Engineer: The target is the regulatory protein MarR from Sphingobium.

Target sequence: MLTKRTNWVQDAIQSALEANGVSSLTRGQLFVIANVAAGETRAADIARNLGISRQAVSQIIAELAERDFIEVSEDPQDRRVRIVVLKSGLGEGDEICSRIFQEIERELLARIGLRRLKNLYDALEAEWGEPPEIGALSAQDETADGVAIAM

Starting binder sequence: SPARRRLARLGLRVLRLMLRGPKGPFPAAIAFQFFFVAADEDDEERLERYVRTLRKIVERLERAA

Here is the predicted structure of the unmutated complex.
């Protein structure tokens, strides 16, 4: 159920990006930009986290910068060191993503109504605790005991 | 696995952030797409690293909200 609803949102985002002429990120681009979004600022650290070469990461950083998703600057304390950060709040990516999220919420509101949408948000914000440790279970409907007690 | 369970919790937090209109909509979209790539990962060591990366993104977005 949750996976199905998550896929629903994924499909909506992908469709909206394509409709707005924004090609999706490649797998490598997504991995690199996720590390930048997590706060990693250096190609060497990103390469170590991903288990790929620094040369490959540097090439991907150049592609993302050319597409205006990230900024590359010099470290003020060492001008030979390049610092990579997300291009925040000013780029086409933020505007398009904001519109996509607003359209998804508006569509859910139209389909399920305010009460159910609010209940969904409340459930997501509730304290779920640690995932349960579920042990081995019996598949009673699959039981090999065809006798099944007198049937 | 423990990493799979942590990934599932993070996925729900990402979905909440996206539906409630986060302060960082581009990083939230990154987190959401990265969740799906992490969910397909078969190598447990890489999965644990991806879960740590995703958690950092989610935590930064939640602090900004």

Analyst: All structures and outcomes here are computed, and none has been confirmed by experiment.

Engineer: The binder's F34, in helix 2, rests against the target's F31 and A34. Would you expect F to R at position 34 to loosen the hold?

Analyst: Yes, the predicted hold loosens greatly, so the starting design remains the incumbent. No reliable complex emerges. Arginine probably puts a charge where these nonpolar side chains need a hydrophobic partner.

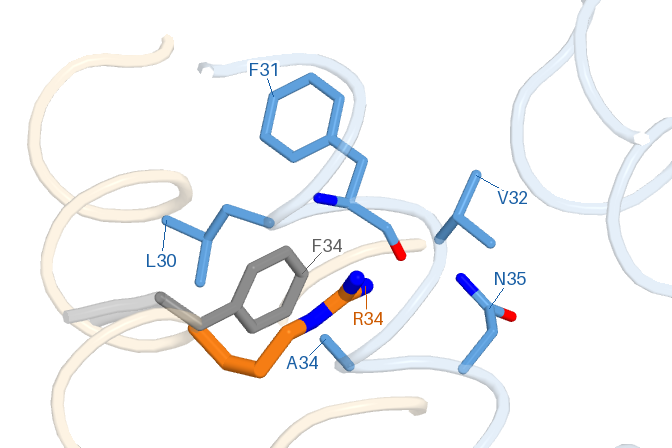
F to R at position 34, overlaid on the earlier pose near target F31 and A34, with the old side chain gray, the new one orange and target residues blue. Only one of the repeated predictions is pictured each time, with dashes for its possible hydrogen bonds; a bond that most other predictions lack is treated as absent in the text.

Engineer: In the same helix, F32 touches the target's Q10 and I13. What verdict would you give F to W at position 32?

Analyst: Neutral; predicted binding is about level, and phenylalanine stays. Tryptophan reaches the target's T6, V9 and I13 and hydrogen-bonds to Q10, as does the binder's Q33. However, the binder's P22 leaves target F101, so gains and losses may cancel.

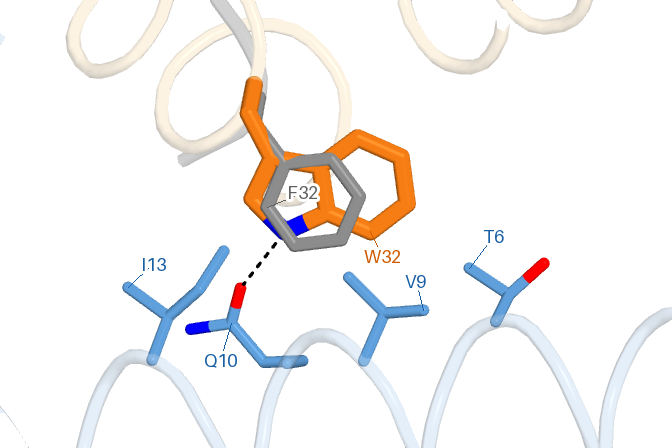
F to W at position 32, with target T6, V9, Q10 and I13.

Engineer: The binder's T53, in helix 3, meets the target's A34 and N35. Is T to Q at position 53 likely to be harmful?

Analyst: Yes, it is predicted to be very harmful, and we keep threonine. The binder has no dependable placement. Glutamine is longer and may not fit where the two helices come close.

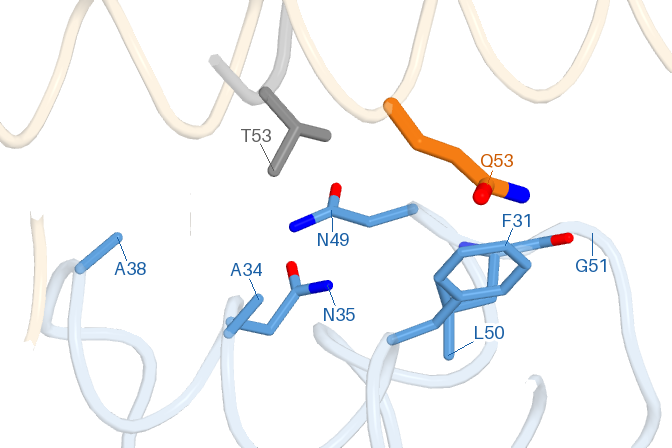
T to Q at position 53, with target A34, N35 and A38.

Engineer: F26, in binder helix 2, sits among the target's I33, F69, G93, D94 and C97, with a backbone hydrogen bond to D94. How would F to D at position 26 fare against the incumbent?

Analyst: Far worse in the prediction, with no trustworthy pose, so it is dropped. Aspartate likely leaves a largely hydrophobic pocket unfilled while bringing a negative charge near the target's D94.

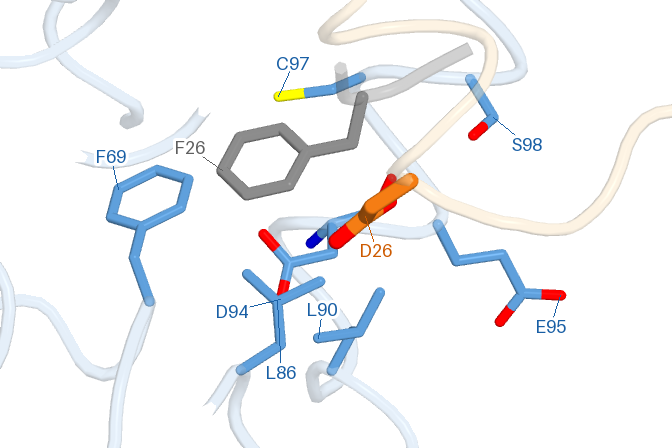
F to D at position 26, with target F69, L86, D94 and C97.

Engineer: Would you expect F to S at position 26, replacing that same ring, to loosen the hold?

Analyst: Yes, the modelled hold is much weaker and the pose uncertain, so F26 stays. Serine is uncharged, which suggests that repulsion alone cannot explain the aspartate result. Both mutations remove hydrophobic bulk.

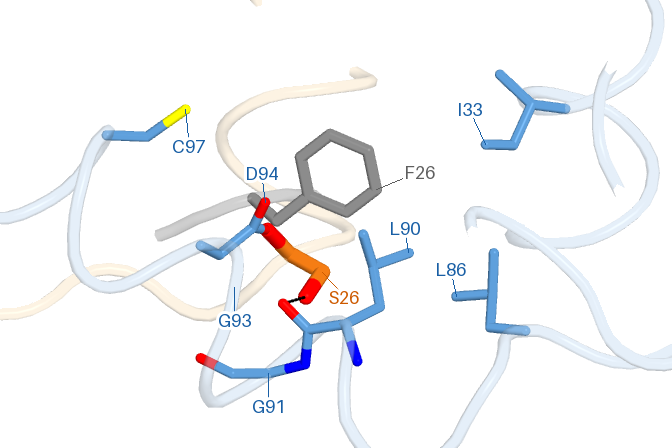
F to S at position 26, with target I33, L86, D94 and C97.

Engineer: Y50, in binder helix 3, lies against the target's F31. What is your verdict on Y to W at position 50?

Analyst: Favourable; predicted binding goes up, and this design becomes the incumbent. Tryptophan keeps the contact with F31 and also reaches the target's L50. Its broader ring system plausibly covers more of this nonpolar patch.

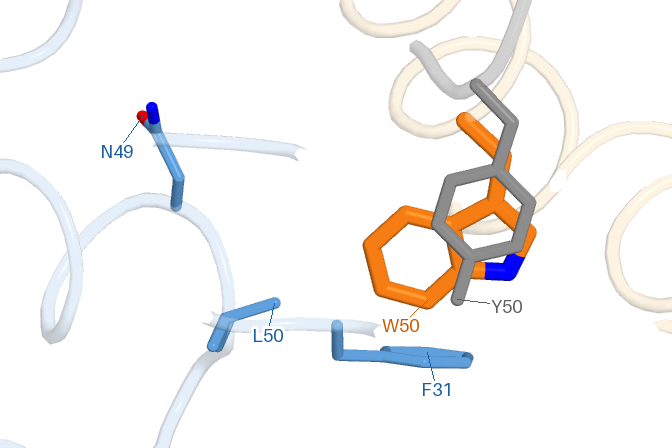
Y to W at position 50, with target F31, N49 and L50.

Engineer: In that design, F36 of helix 2 contacts the target's T6 and Q10. Is F to Q at position 36 likely to do harm?

Analyst: Yes, a large loss is predicted, and we discard it. No convincing complex forms. Although those target residues are polar, their side chains contain carbon that a flat ring may cover better than glutamine can.

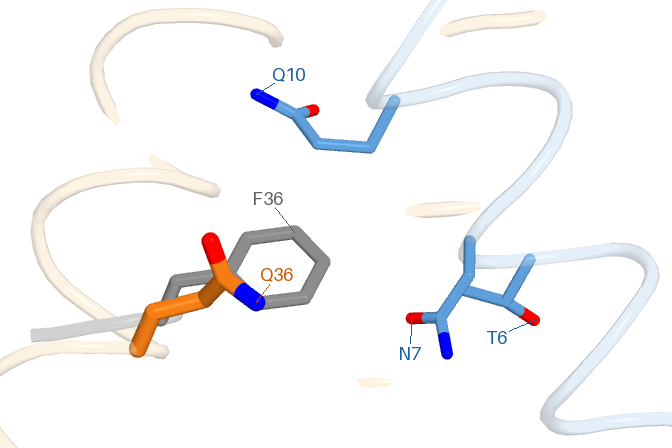
F to Q at position 36, with target T6, N7 and Q10.

Engineer: The binder's F26 still occupies its pocket by target I33, F69 and C97. With W50 present, how would F to S at position 26 fare?

Analyst: It is again predicted to be far worse than the incumbent, without a reliable pose, and is set aside. The gain on helix 3 apparently cannot make up for emptying this pocket.

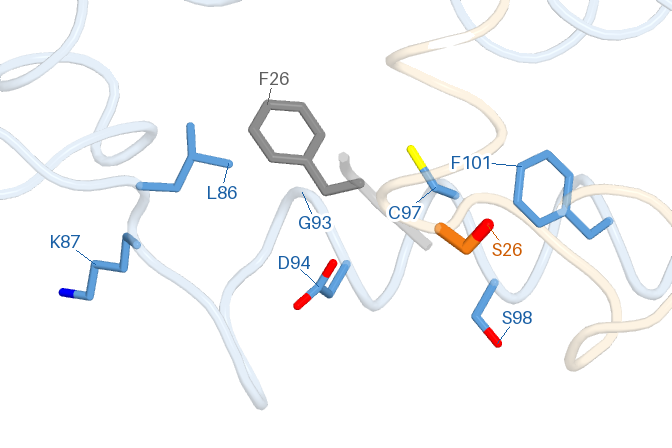
F to S at position 26, overlaid on the earlier pose near target L86, D94, C97 and F101.

Engineer: E41, in a binder loop, has no consistent contact with the target. Would you expect E to T at position 41 to loosen the hold?

Analyst: Yes, the computed hold weakens sharply and the placement becomes uncertain, so glutamate stays. The contacts don't explain this. An effect on the loop's shape is possible, but that is a guess.

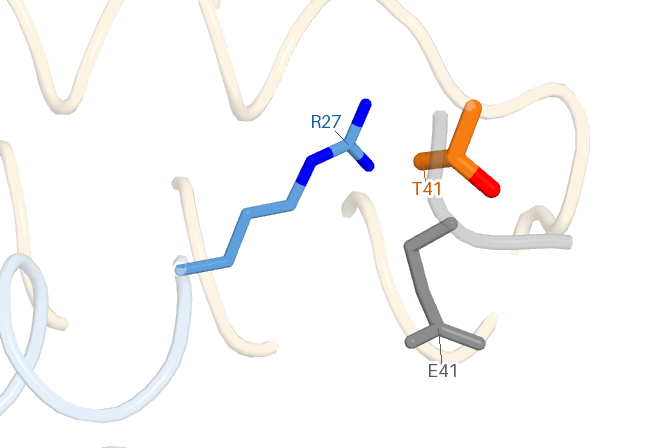
E to T at position 41, with target R27.

Engineer: P25, at the start of binder helix 2, lies on the target's D94, C97, S98 and F101. What verdict would you give P to G at position 25?

Analyst: Neutral; modelled binding is roughly flat, and we keep proline. Glycine only grazes those residues. Elsewhere, the binder's F26 gains target V22 while its P22 loses target F101. Proline's own packing seems dispensable.

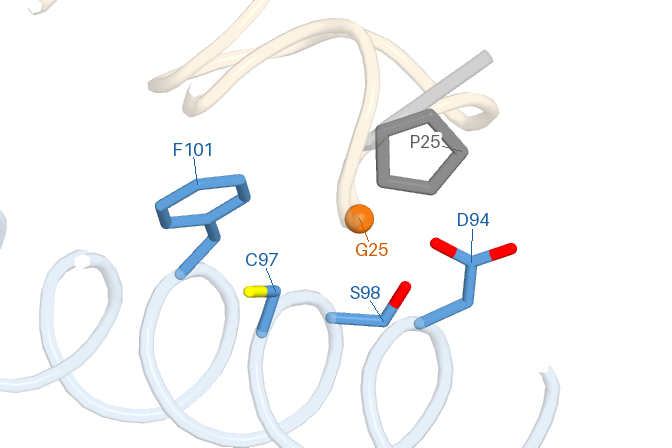
P to G at position 25, with target D94, C97, S98 and F101.

Engineer: Is P to E at position 25, facing the same target patch, likely to be harmful?

Analyst: Yes, severely so in the prediction, and the incumbent stands. Glutamate finds no stable contact, and the binder shifts, its F26 trading the target's I33 and F69 for A37 and L86. Since glycine is tolerated, the likely trouble is added bulk or negative charge near target D94.

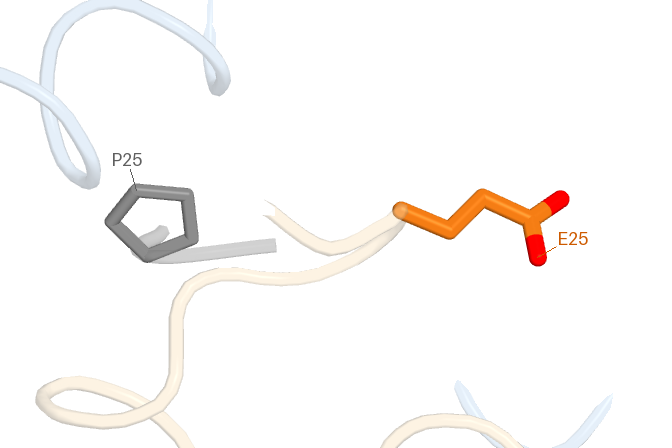
P to E at position 25, with the old binder overlaid on the new pose and no target residue near enough to draw.

Engineer: A29, in binder helix 2, touches the target's C97. How would a design with A to L at position 29 compare?

Analyst: It is predicted to bind better and becomes the incumbent, keeping W50. Leucine reaches the target's A16, L17, N20, C97 and F101, probably filling space that alanine leaves open. The target's R27 also gains packing from binder V37 and a salt bridge with binder E41.

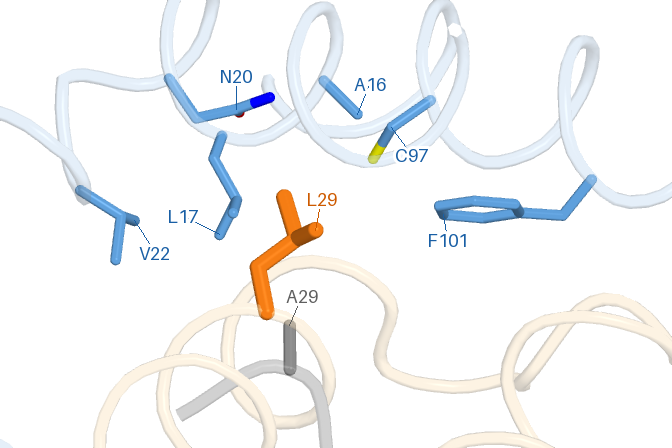
A to L at position 29, with target A16, L17, N20, C97 and F101.

Engineer: R16, in binder helix 1, now only brushes the target's E125. Would you expect R to H at position 16 to loosen the hold?

Analyst: No, the predicted hold tightens, so H16 joins L29 and W50 in the incumbent. Histidine rests on the target's L124 and E125 and hydrogen-bonds to E125. The compact ring may let the helix seat better: binder L12 gains target L2, and binder L19 gains target I104 and E105. Meanwhile, binder L29 and I30 lose target L17 and A37, respectively.

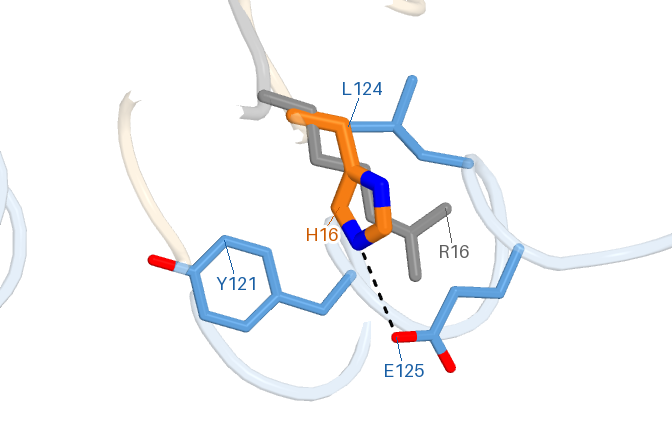
R to H at position 16, with target Y121, L124 and E125.

Engineer: The neighbouring L15 contacts the target's V9. What is your verdict on L to Y at position 15?

Analyst: Strongly unfavourable; predicted binding falls far, and leucine stays. With no credible pose, the cause is uncertain, but a rigid ring tipped with a hydroxyl may be too large or too polar for this spot.

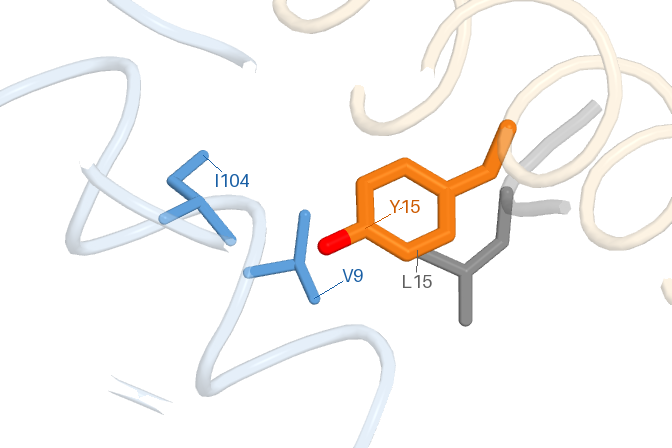
L to Y at position 15, overlaid on the earlier pose near target V9 and I104.

Engineer: R5, early in binder helix 1, makes glancing contact with the target's P131 and P132. Is R to E at position 5 likely to be harmful?

Analyst: Yes, predicted binding drops, so we keep arginine. Glutamate does pack against P131, but this target loop also carries E130 and E133, and the latter pairs with R5 in the starting design. Reversing the charge plausibly turns attraction into repulsion.

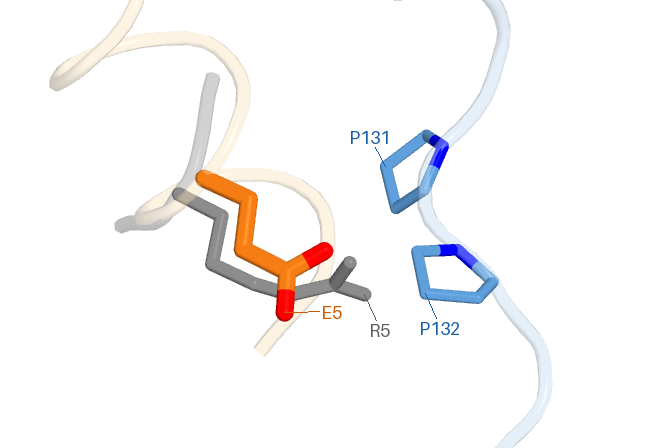
R to E at position 5, with target P131 and P132.

Engineer: F35, in binder helix 2, leans on the target's T6. How would F to E at position 35 fare against the incumbent?

Analyst: Far worse by prediction, and it is not carried forward. Glutamate makes no lasting contact. The binder's L19 also loses target I104 and E105, and its P22 loses target F101. Those wider losses suggest the ring helps position helix 1.

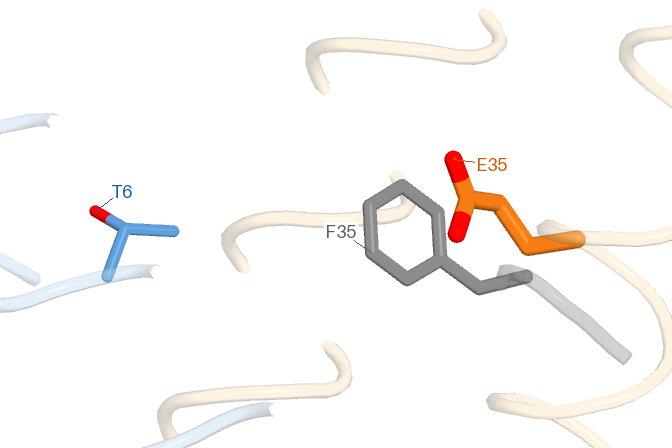
F to E at position 35, with target T6.

Engineer: L19, in binder helix 1, sits against the target's I104, E105, L108 and Y121, with a backbone hydrogen bond to Y121. Would you expect L to I at position 19 to loosen the hold?

Analyst: Yes, it loosens in the model, and leucine stays. Isoleucine retains only the Y121 contacts, perhaps because branching near the backbone changes its reach. The binder's L12, A28 and L29 lose contacts too. Salt bridges from binder R5 and R9 to target E130 appear, but apparently do not compensate.

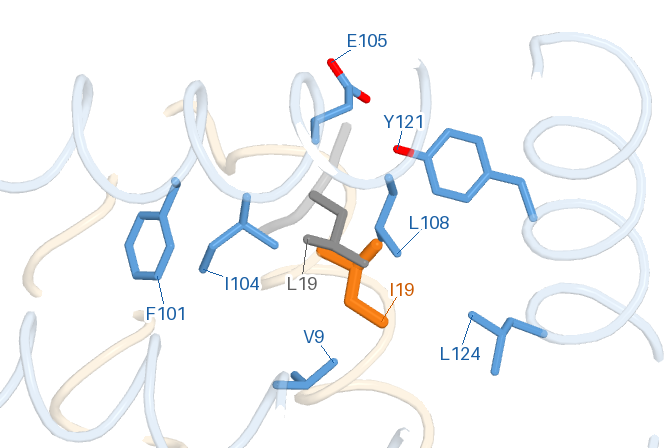
L to I at position 19, with target I104, E105, L108 and Y121.

Engineer: Which design comes out best overall?

Analyst: The one with Y to W at position 50, A to L at position 29 and R to H at position 16. It is predicted to bind far better than the start, with a confidently modelled interface.

Final binder sequence: SPARRRLARLGLRVLHLMLRGPKGPFPALIAFQFFFVAADEDDEERLERWVRTLRKIVERLERAA

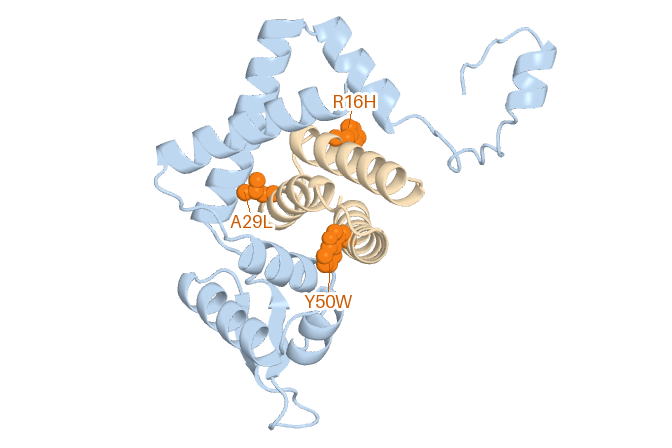
The whole final complex, with the target pale blue, the binder pale orange and the side chains that differ from the start as orange spheres.

Engineer: What does this target want from a binder?

Analyst: The predictions favour a hydrophobic face on helix 2. That means phenylalanine at 26 for the pocket by target I33, F69 and C97, leucine at 29 against target C97 and F101, and aromatic rings at 34, 35 and 36. Position 32 accepts phenylalanine or tryptophan, and 25 accepts proline or glycine.

On helix 3, they favour tryptophan at 50 over target F31 and L50, and a compact threonine at 53. On helix 1, they favour leucines at 15 and 19, histidine at 16 beside target E125, and arginine at 5 near the acidic loop. Glutamate at 41 is worth keeping, and in the final model it pairs with target R27.

The predictions argue against polar or charged replacements for the rings at 26, 34, 35 and 36, against glutamate at 5 or 25, and against tyrosine at 15 or glutamine at 53. Shape appears to matter as well as hydrophobicity, since even isoleucine at 19 is predicted to bind less well than leucine.